# Mutation Notebook: A Minibinder for a Knr4/Smi1-like Domain Protein

The target was a Knr4/Smi1-like domain-containing protein from an unclassified Pseudanabaena; the binder was an 89-residue minibinder.

Target sequence: MSDKERVKATWQRLEKWLGENFPPALENLRDPATDEAIASVESQIQMLLPQAVKESFKIHNGEEHNYLPGVLADEFWLIPLEHACETWRQLKDLAVELFGNEDNPTQWRSQVEGGIIFIKGSVKPLIGSPKWFPIADMNGDIIRFLDFDPPDGGTVGQVIEIDAEACQFQVIAPSFLEHLEQYAADLEAGLYAIEDGYLQSRDRLSLEELRIWGVPEYLKK

Starting binder sequence: MRRPLDEIERSAPATRYIWLELLAERFEEVRAENGGLPPDQEELYQKVLRALAGMSDLAAELEAYIREQDEANGGRREERYERYRAARR

Folding the sequences together gives this model.
Amino acid sequence: MSDKERVKATWQRLEKWLGENFPPALENLRDPATDEAIASVESQIQMLLPQAVKESFKIHNGEEHNYLPGVLADEFWLIPLEHACETWRQLKDLAVELFGNEDNPTQWRSQVEGGIIFIKGSVKPLIGSPKWFPIADMNGDIIRFLDFDPPDGGTVGQVIEIDAEACQFQVIAPSFLEHLEQYAADLEAGLYAIEDGYLQSRDRLSLEELRIWGVPEYLKK
Amino acid sequence: MRRPLDEIERSAPATRYIWLELLAERFEEVRAENGGLPPDQEELYQKVLRALAGMSDLAAELEAYIREQDEANGGRREERYERYRAARR
Repeated sequence: MSDKERVKATWQRLEKWLGENFPPALENLRDPATDEAIASVESQIQMLLPQAVKESFKIHNGEEHNYLPGVLADEFWLIPLEHACETWRQLKDLAVELFGNEDNPTQWRSQVEGGIIFIKGSVKPLIGSPKWFPIADMNGDIIRFLDFDPPDGGTVGQVIEIDAEACQFQVIAPSFLEHLEQYAADLEAGLYAIEDGYLQSRDRLSLEELRIWGVPEYLKK
Repeated sequence: MRRPLDEIERSAPATRYIWLELLAERFEEVRAENGGLPPDQEELYQKVLRALAGMSDLAAELEAYIREQDEANGGRREERYERYRAARR
């Protein structure tokens, strides 16, 4: 099955579930982006978006408003192209202003060992990057990006989640398409409930303890 | 349908503002915990404070926007964030 077919099928699963379980959320989905709008964003960010990402934008250009009710769980806003481009610009400009464009793995390891930041997987603990394209936004505090500059052990185009409030940096999926498919599967598996007017993770009792986040592999040298 | 331009024009600068405020809070936590900051971290903290000062003419509007968004999402965001973080493993 092609990436285009997989994206289309996944949106059909999402819309079916939402139509049956949380219909007001569907009203927040925007119309498709045009090929011209997508190409314009690619020119501005000086990167090509993966085909699955472009196909998804050509089904829905994100959500109209960034508050409840919405189609993503846990208050994440599916970001429209034009807003994503501006968020990209704001954060990469801030990152350049504060840190420049230099990787500093010795400092990152020291910060992890000192309990200042927390890293899970092959992701650089930056506050922005010209190589990070935002796709989902929880109130400005937690943002999911497509990561086109992973460190060793990561995958170009992987989905990362940057939690600025908790100083947590993690890889959550190897691609946008796998991220979207996993979300559809999780919805269908009942891992989310509608509570207080939005879709949120169920409070799960688990015998598995939270793992202590250690130094990620790419920083162990 | 045309979307409100004010929301889009505020949300990205609000994200920048939020991240600067969170960074400043983190530097103060580290300073309090360790009894100071190393000189290179102190220099970075001063850059954060200058960047916040550069947003001072917008701060009241952005803070109002952030409050509006929290209220629109039902308030109690610390409780909701803790629940999310516990569940997202």

Every structure and every binding outcome below was computed; none was measured.

The site combined a greasy patch with a charged rim. In the starting model, Trp19 on binder helix 1 packed against the target's Leu91, Ile127, Ile143, Phe145, Ile162 and Ala164. Arg16, on the same helix, formed a salt bridge with target Glu97. Helix 2 rested on target Leu98, while helix 3 faced acidic target residues including Glu75, Asp141, Asp163 and Glu165. Each trial was compared with the current lead, the best design up to that point.

## Trial 1: Tyr84Arg

Tyr84, on binder helix 3, packed on the target's Asp74, Phe76, Met138, Ile142 and Glu161, and hydrogen-bonded to target Arg144 and Glu161. The mutation was predicted to improve binding, and it became the current lead. Arg84 kept contact with target Ile142 and formed a salt bridge with target Glu165. The positive charge probably suited this acidic area, although the binder also settled differently on the target, so other contacts changed too.

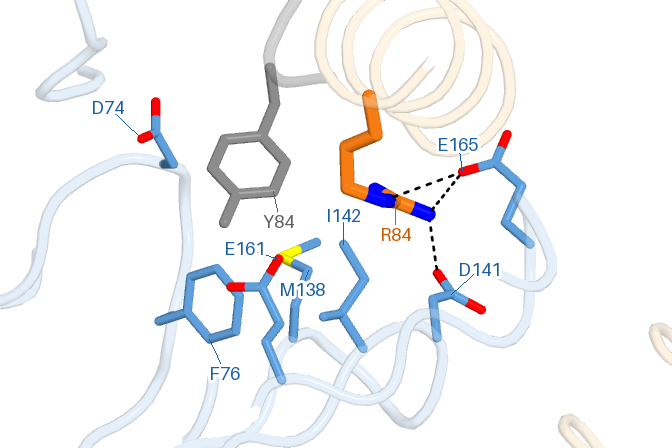
Tyr84Arg with target Asp74, Phe76, Met138, Asp141, Ile142, Glu161 and Glu165; old side chain gray, new one orange, target residues blue. Throughout, dashed lines are the polar contacts of just the one model drawn; the text counts only contacts that most of the models share.

## Trial 2: Asp6Thr/Lys47Phe

Asp6 lay in the loop before helix 1 and had no steady target contact. Lys47, on helix 2, packed on target Leu98. With both mutations the design was more likely to bind, by the model, and it replaced the current lead. Thr6 still touched nothing steadily and Phe47 still packed on Leu98, so the contacts did not explain the gain or assign it to either mutation.

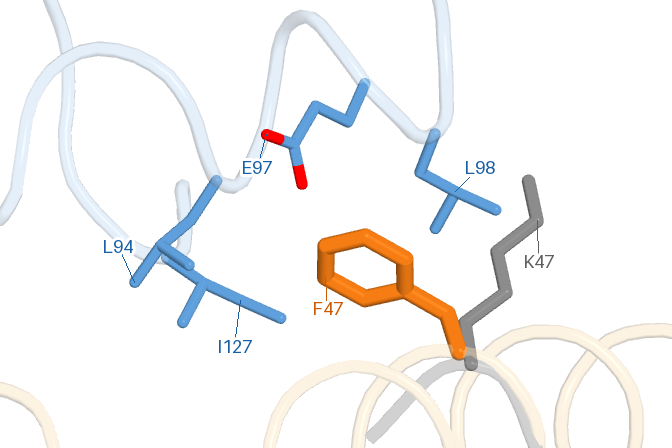
Lys47Phe with target Leu94, Glu97, Leu98 and Ile127.

## Trial 3: Glu7Leu/Ile18Leu/Ala72Glu

On helix 1, Glu7 sat loosely near target His65 and His83, and Ile18 packed on target Gly140. On helix 2, Ala72 packed on target Tyr67. Together the mutations were expected to hurt binding badly, and the lead stayed. Leu7 packed on target Trp77 and His83, Leu18 on Gly140 and Asp141, and Glu72 on Tyr67. One possible cost was the negative charge that Glu72 brought to a site already rich in acids, but the trial could not isolate it.

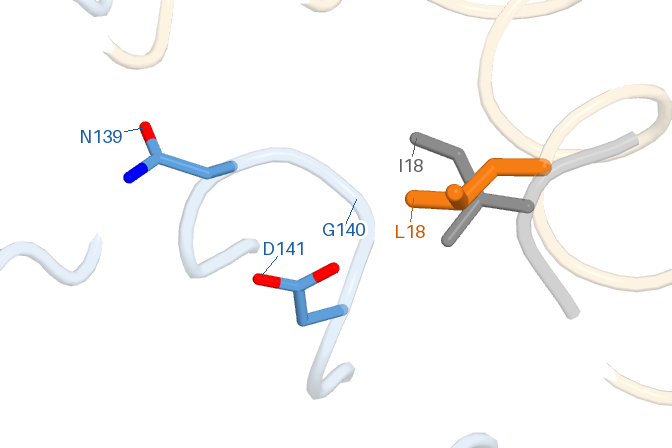
Ile18Leu with target Asn139, Gly140 and Asp141.

## Trial 4: Pro13Leu/Glu33Arg/Phe47Lys

Pro13, on helix 1, packed on target Gln90. Glu33, near the end of that helix, had no steady target contact, and Phe47 packed on target Leu98. Predicted affinity was higher with all three mutations, and this design became the current lead. Leu13 and Lys47 kept their predecessors' contacts, and Arg33 remained without one. Leucine generally fits within a helix better than proline, which may have helped, but the three effects were not separated.

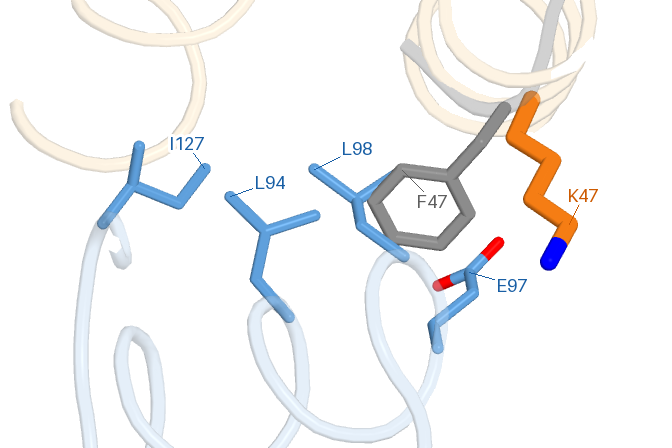
Phe47Lys with target Leu94, Glu97, Leu98 and Ile127.

## Trial 5: Arg16Gln

Arg16 hydrogen-bonded to the backbone of target Gln90, packed on target Leu94 and formed a salt bridge with target Glu97. The single mutation was predicted to impair binding severely, so the lead was kept. Gln16 retained the first two contacts but lost the salt bridge. Neutral glutamine could not replace arginine's charge opposite Glu97, the likeliest reason for the drop.

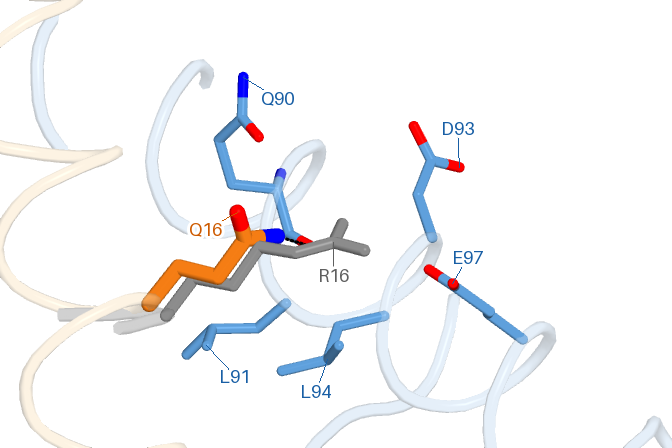
Arg16Gln with target Gln90, Leu91, Asp93, Leu94 and Glu97.

## Trial 6: Arg16Ala/Trp19Arg

Arg16 held the contacts just described. Trp19 filled the greasy patch and hydrogen-bonded to the backbone of target Gly140. The double mutant was less likely to bind, by the model, and was dropped. Ala16 made only loose contacts. Arg19 hydrogen-bonded to the backbones of target Gly140, Asp141 and Ile162 but no longer packed on Ile127, Phe145 or Ile162. A charged side chain probably suited that apolar patch poorly, though the loss of Arg16 was mixed in.

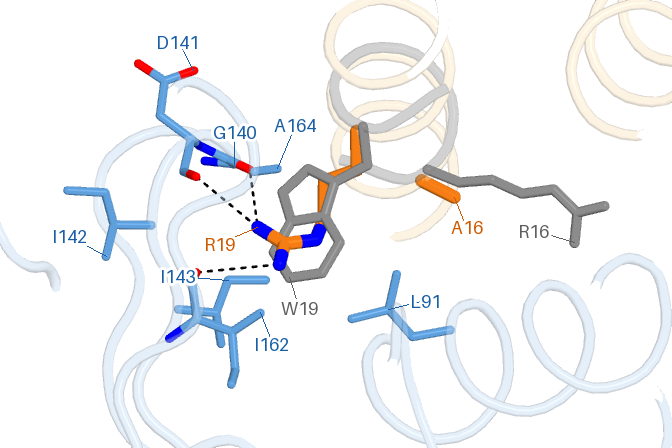
Arg16Ala and Trp19Arg with target Leu91, Gly140, Asp141, Ile142, Ile143, Ile162 and Ala164.

## Trial 7: Glu7Met/Leu20Gln/Arg84Ser

Glu7 sat loosely near target His83, and Leu20, on helix 1, packed on target Leu94. Arg84 now formed salt bridges with both Asp163 and Glu165 of the target. Predicted affinity was lower for the triple mutant, and the lead stood. Met7 and Gln20 kept similar contacts, while Ser84 managed only a hydrogen bond to Glu165. Loss of the positive charge at position 84 may have contributed.

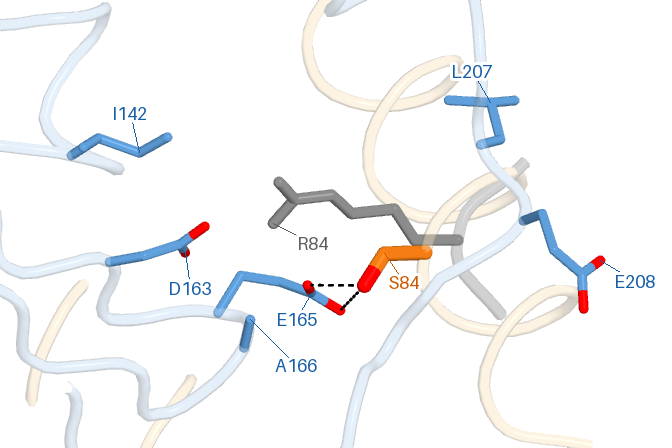
Arg84Ser with target Ile142, Asp163, Glu165, Ala166, Leu207 and Glu208.

## Trial 8: Lys47Tyr/Arg76Met/Arg88Ile

Lys47 packed on target Leu98. On helix 3, Arg76 formed a salt bridge with target Glu75 and packed on target Tyr198, while Arg88 formed a salt bridge with target Glu165 and packed on target Leu210. The combination was expected to hurt binding, and the lead was retained. Tyr47 still packed on Leu98, Met76 lost steady contact, and Ile88 packed on target Leu207. Two uncharged replacements had given up salt bridges, a plausible joint cause.

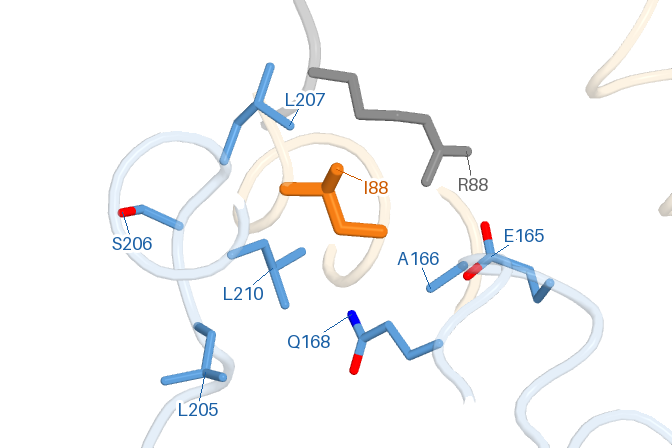
Arg88Ile, with the old binder laid onto the new pose, and target Glu165, Ala166, Gln168, Leu205, Ser206, Leu207 and Leu210.

## Trial 9: Pro38Asp

Pro38 lay in the loop between helices 1 and 2, without steady target contact. The model predicted essentially no change in binding, and the lead was kept. Asp38 made no steady contact either, which fits the flat result.

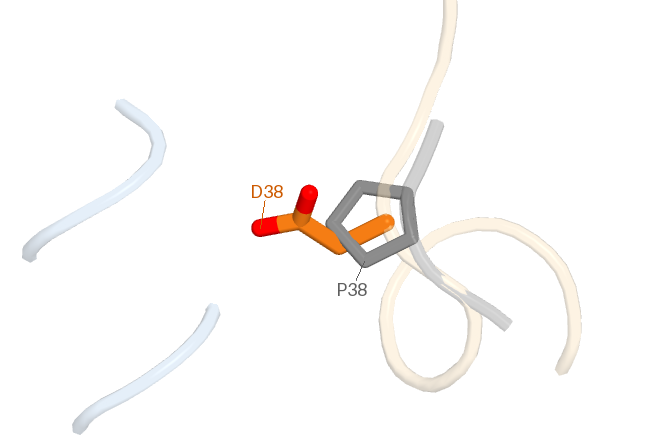
Pro38Asp; no target residue is close enough to be drawn.

## Trial 10: Arg16His/Arg76Tyr

Arg16 contacted target Gln90, Leu94 and Glu97; Arg76 contacted target Glu75 and Tyr198. Predicted affinity was far lower with both mutations, and the lead remained. His16 kept only the hydrogen bond to Gln90's backbone, and Tyr76 had no steady contact. The binder also shifted, and Trp19 lost its packing on target Leu91. Losing two salt bridges probably mattered, but the shares could not be divided.

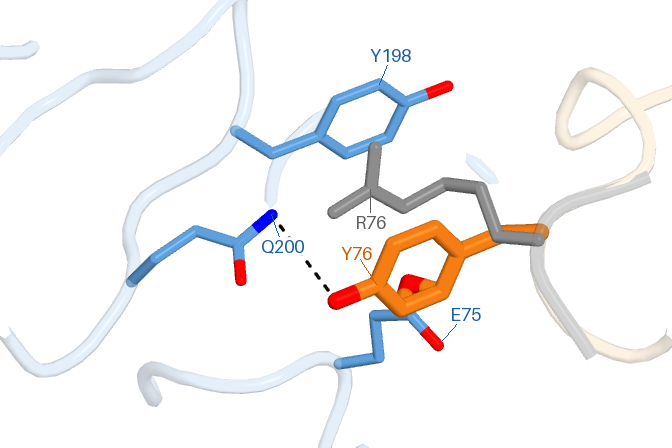
Arg76Tyr with target Glu75, Tyr198 and Gln200.

## Trial 11: Leu58Ile/Tyr81Ile

Leu58, on helix 2, had no steady target contact. Tyr81, on helix 3, hydrogen-bonded to target Asp141 and packed on Asp141 and Glu165. Predicted binding was about level with the lead, which was not replaced. Ile58 made no steady contact and Ile81 only loose ones. New hydrogen bonds from Arg77 and Arg80 to target Asn139 may have offset the loss of the tyrosine's polar contact.

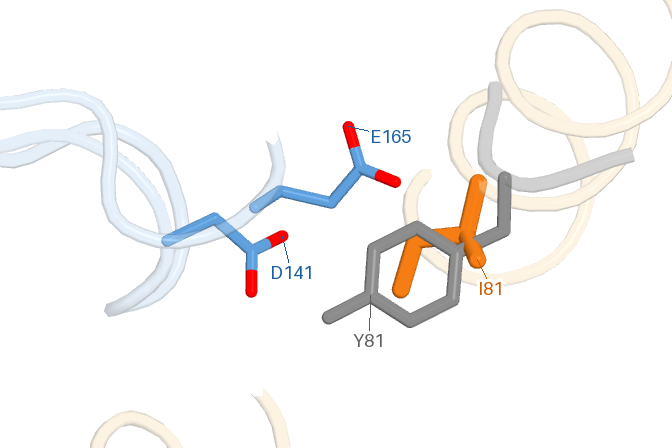
Tyr81Ile with target Asp141 and Glu165.

## Trial 12: Leu20Asp/Val30Tyr

On helix 1, Leu20 packed on target Leu94 and Val30 on target Ile116. The pair was predicted to impair binding strongly, and the lead was kept. Asp20 and Tyr30 still touched the same target residues. A negative charge against apolar Leu94 was probably unfavorable, but Tyr30 could not be cleared of blame.

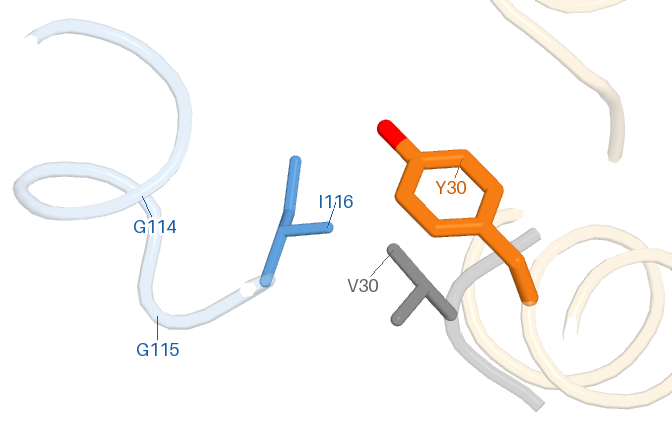
Val30Tyr with target Gly114, Gly115 and Ile116.

## Trial 13: Arg80Leu/Arg84Leu/Arg88Tyr

These three helix 3 arginines formed salt bridges with the target: Arg80 with Glu75 and Asp141, Arg84 with Asp163 and Glu165, and Arg88 with Glu165. By the model, the triple mutant was much less likely to bind, and the lead stayed. Leu80 packed on target Glu75 and Met138, Leu84 on Asp74 and Ile142, and Tyr88 on Leu210. This packing probably did not repay the loss of three positive charges facing acids.

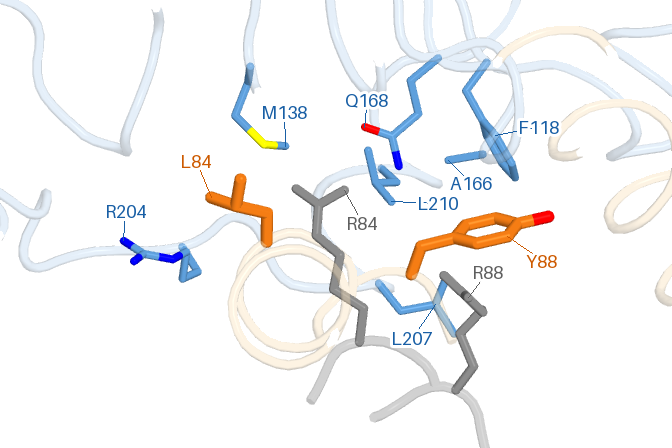
Arg84Leu and Arg88Tyr, with the old binder laid onto the new pose, and target Phe118, Met138, Ala166, Gln168, Arg204, Leu207 and Leu210.

## Trial 14: Glu79Lys

Glu79, on helix 3, had no steady target contact. The mutation was expected neither to help nor to hurt appreciably, and the lead was unchanged. Lys79 also lacked a steady contact, so its added positive charge had no clear partner.

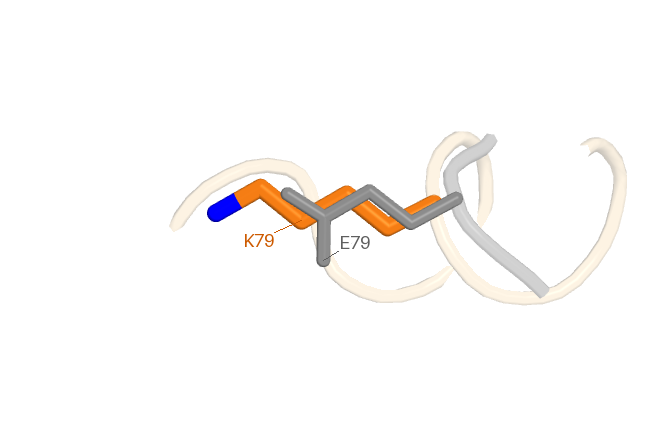
Glu79Lys; no target residue is close enough to be drawn.

## Trial 15: Ala12Glu/Arg84Val

Ala12, on helix 1, packed on target Glu86 and Gln90; Arg84 held its salt bridges with target Asp163 and Glu165. Together the mutations were predicted to cut affinity sharply, leaving the lead in place. Glu12 packed on Gln90, with a hydrogen bond from its own backbone, but lost Glu86. Val84 merely packed on Glu165. Misplaced negative charge and lost positive charge were both plausible causes.

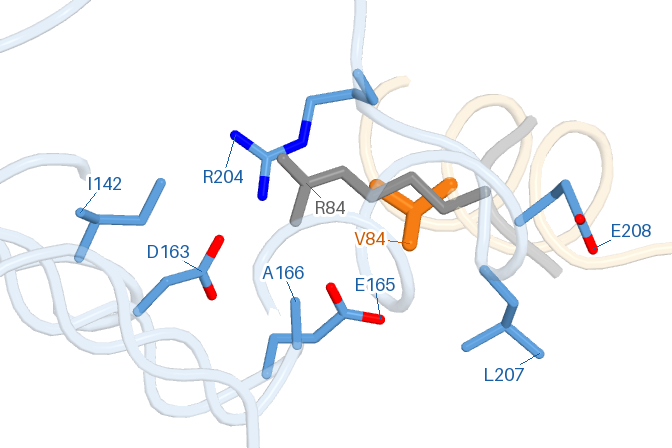
Arg84Val with target Ile142, Asp163, Glu165, Ala166, Arg204, Leu207 and Glu208.

## Trial 16: Arg16Gln/Ala51Lys/Asn73Phe

Arg16 had its usual contacts, Ala51 sat loosely near target Leu94, Glu97 and Leu98, and Asn73 hydrogen-bonded to target Glu75 and Tyr198. The last two lay on helix 2. The combination was less likely to bind, by the model, and the lead stood. Gln16 lost the Glu97 salt bridge, while Lys51 formed one with the same residue. Phe73 packed on target Asn66, Tyr67, Glu75, Asn139 and Tyr198. The new charge apparently did not make up for all that was lost.

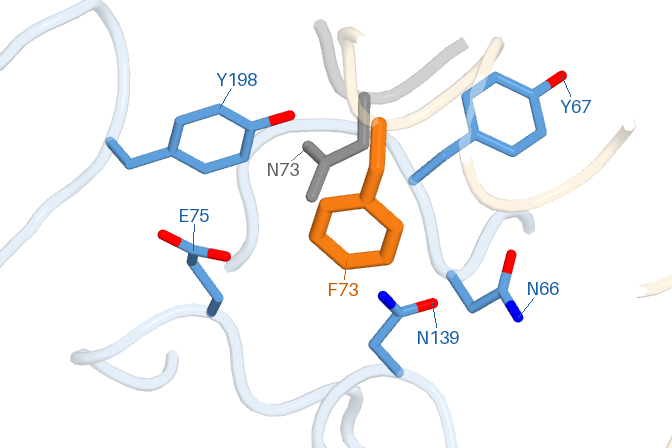
Asn73Phe with target Asn66, Tyr67, Glu75, Asn139 and Tyr198.

## Trial 17: Leu37His

Leu37, in the loop after helix 1, only brushed target Ile116. Predicted affinity was practically unchanged, and the lead was kept. His37 had no steady contact, so little seemed to have been at stake.

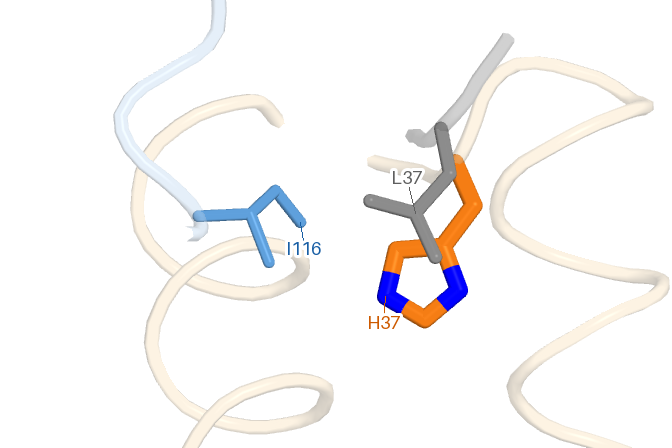
Leu37His with target Ile116.

## Trial 18: Tyr65Phe

Tyr65, on helix 2, had no steady target contact in the lead. Binding was predicted to stay about the same, and the lead was not replaced. Phe65 also made no steady contact, so the lost hydroxyl group had no evident role.

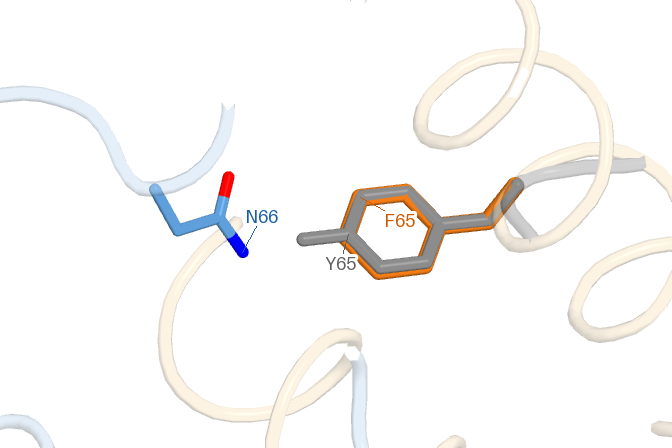
Tyr65Phe with target Asn66.

## Final design

The design from Trial 4 finished as the overall best, and the model rated it far more likely to bind than the start. It carried Asp6Thr, Pro13Leu, Glu33Arg and Tyr84Arg; position 47 had returned to lysine.

Final binder sequence: MRRPLTEIERSALATRYIWLELLAERFEEVRARNGGLPPDQEELYQKVLRALAGMSDLAAELEAYIREQDEANGGRREERYERRRAARR

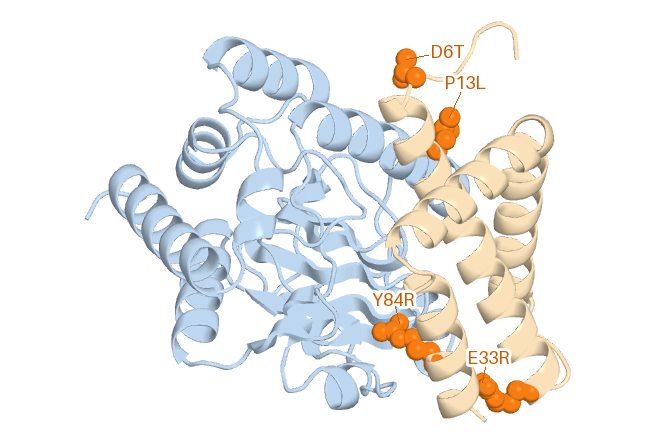
The whole final complex, target pale blue and binder pale orange, with side chains that differ from the start as orange spheres.

## What this target wants from a binder

The predictions favored arginine at position 16, facing target Glu97: glutamine alone was costly, and every combination that removed this arginine also fared worse. They also favored positive charge along helix 3. Arg84 helped by itself, and replacing it with serine, leucine or valine accompanied losses, always alongside other mutations. Arg76, Arg80 and Arg88 probably matter for similar reasons, but none was tested alone.

A large aromatic side chain at position 19 appeared to suit the greasy patch, and an apolar one at position 20 appeared to suit target Leu94; both lessons come from combined mutations. Position 47 tolerated lysine or phenylalanine over Leu98. Positions 37, 38, 65 and 79 looked permissive to the changes tried. The predictions advise against giving up arginines that face target acids, and more tentatively against adding acids at positions 12, 20 or 72.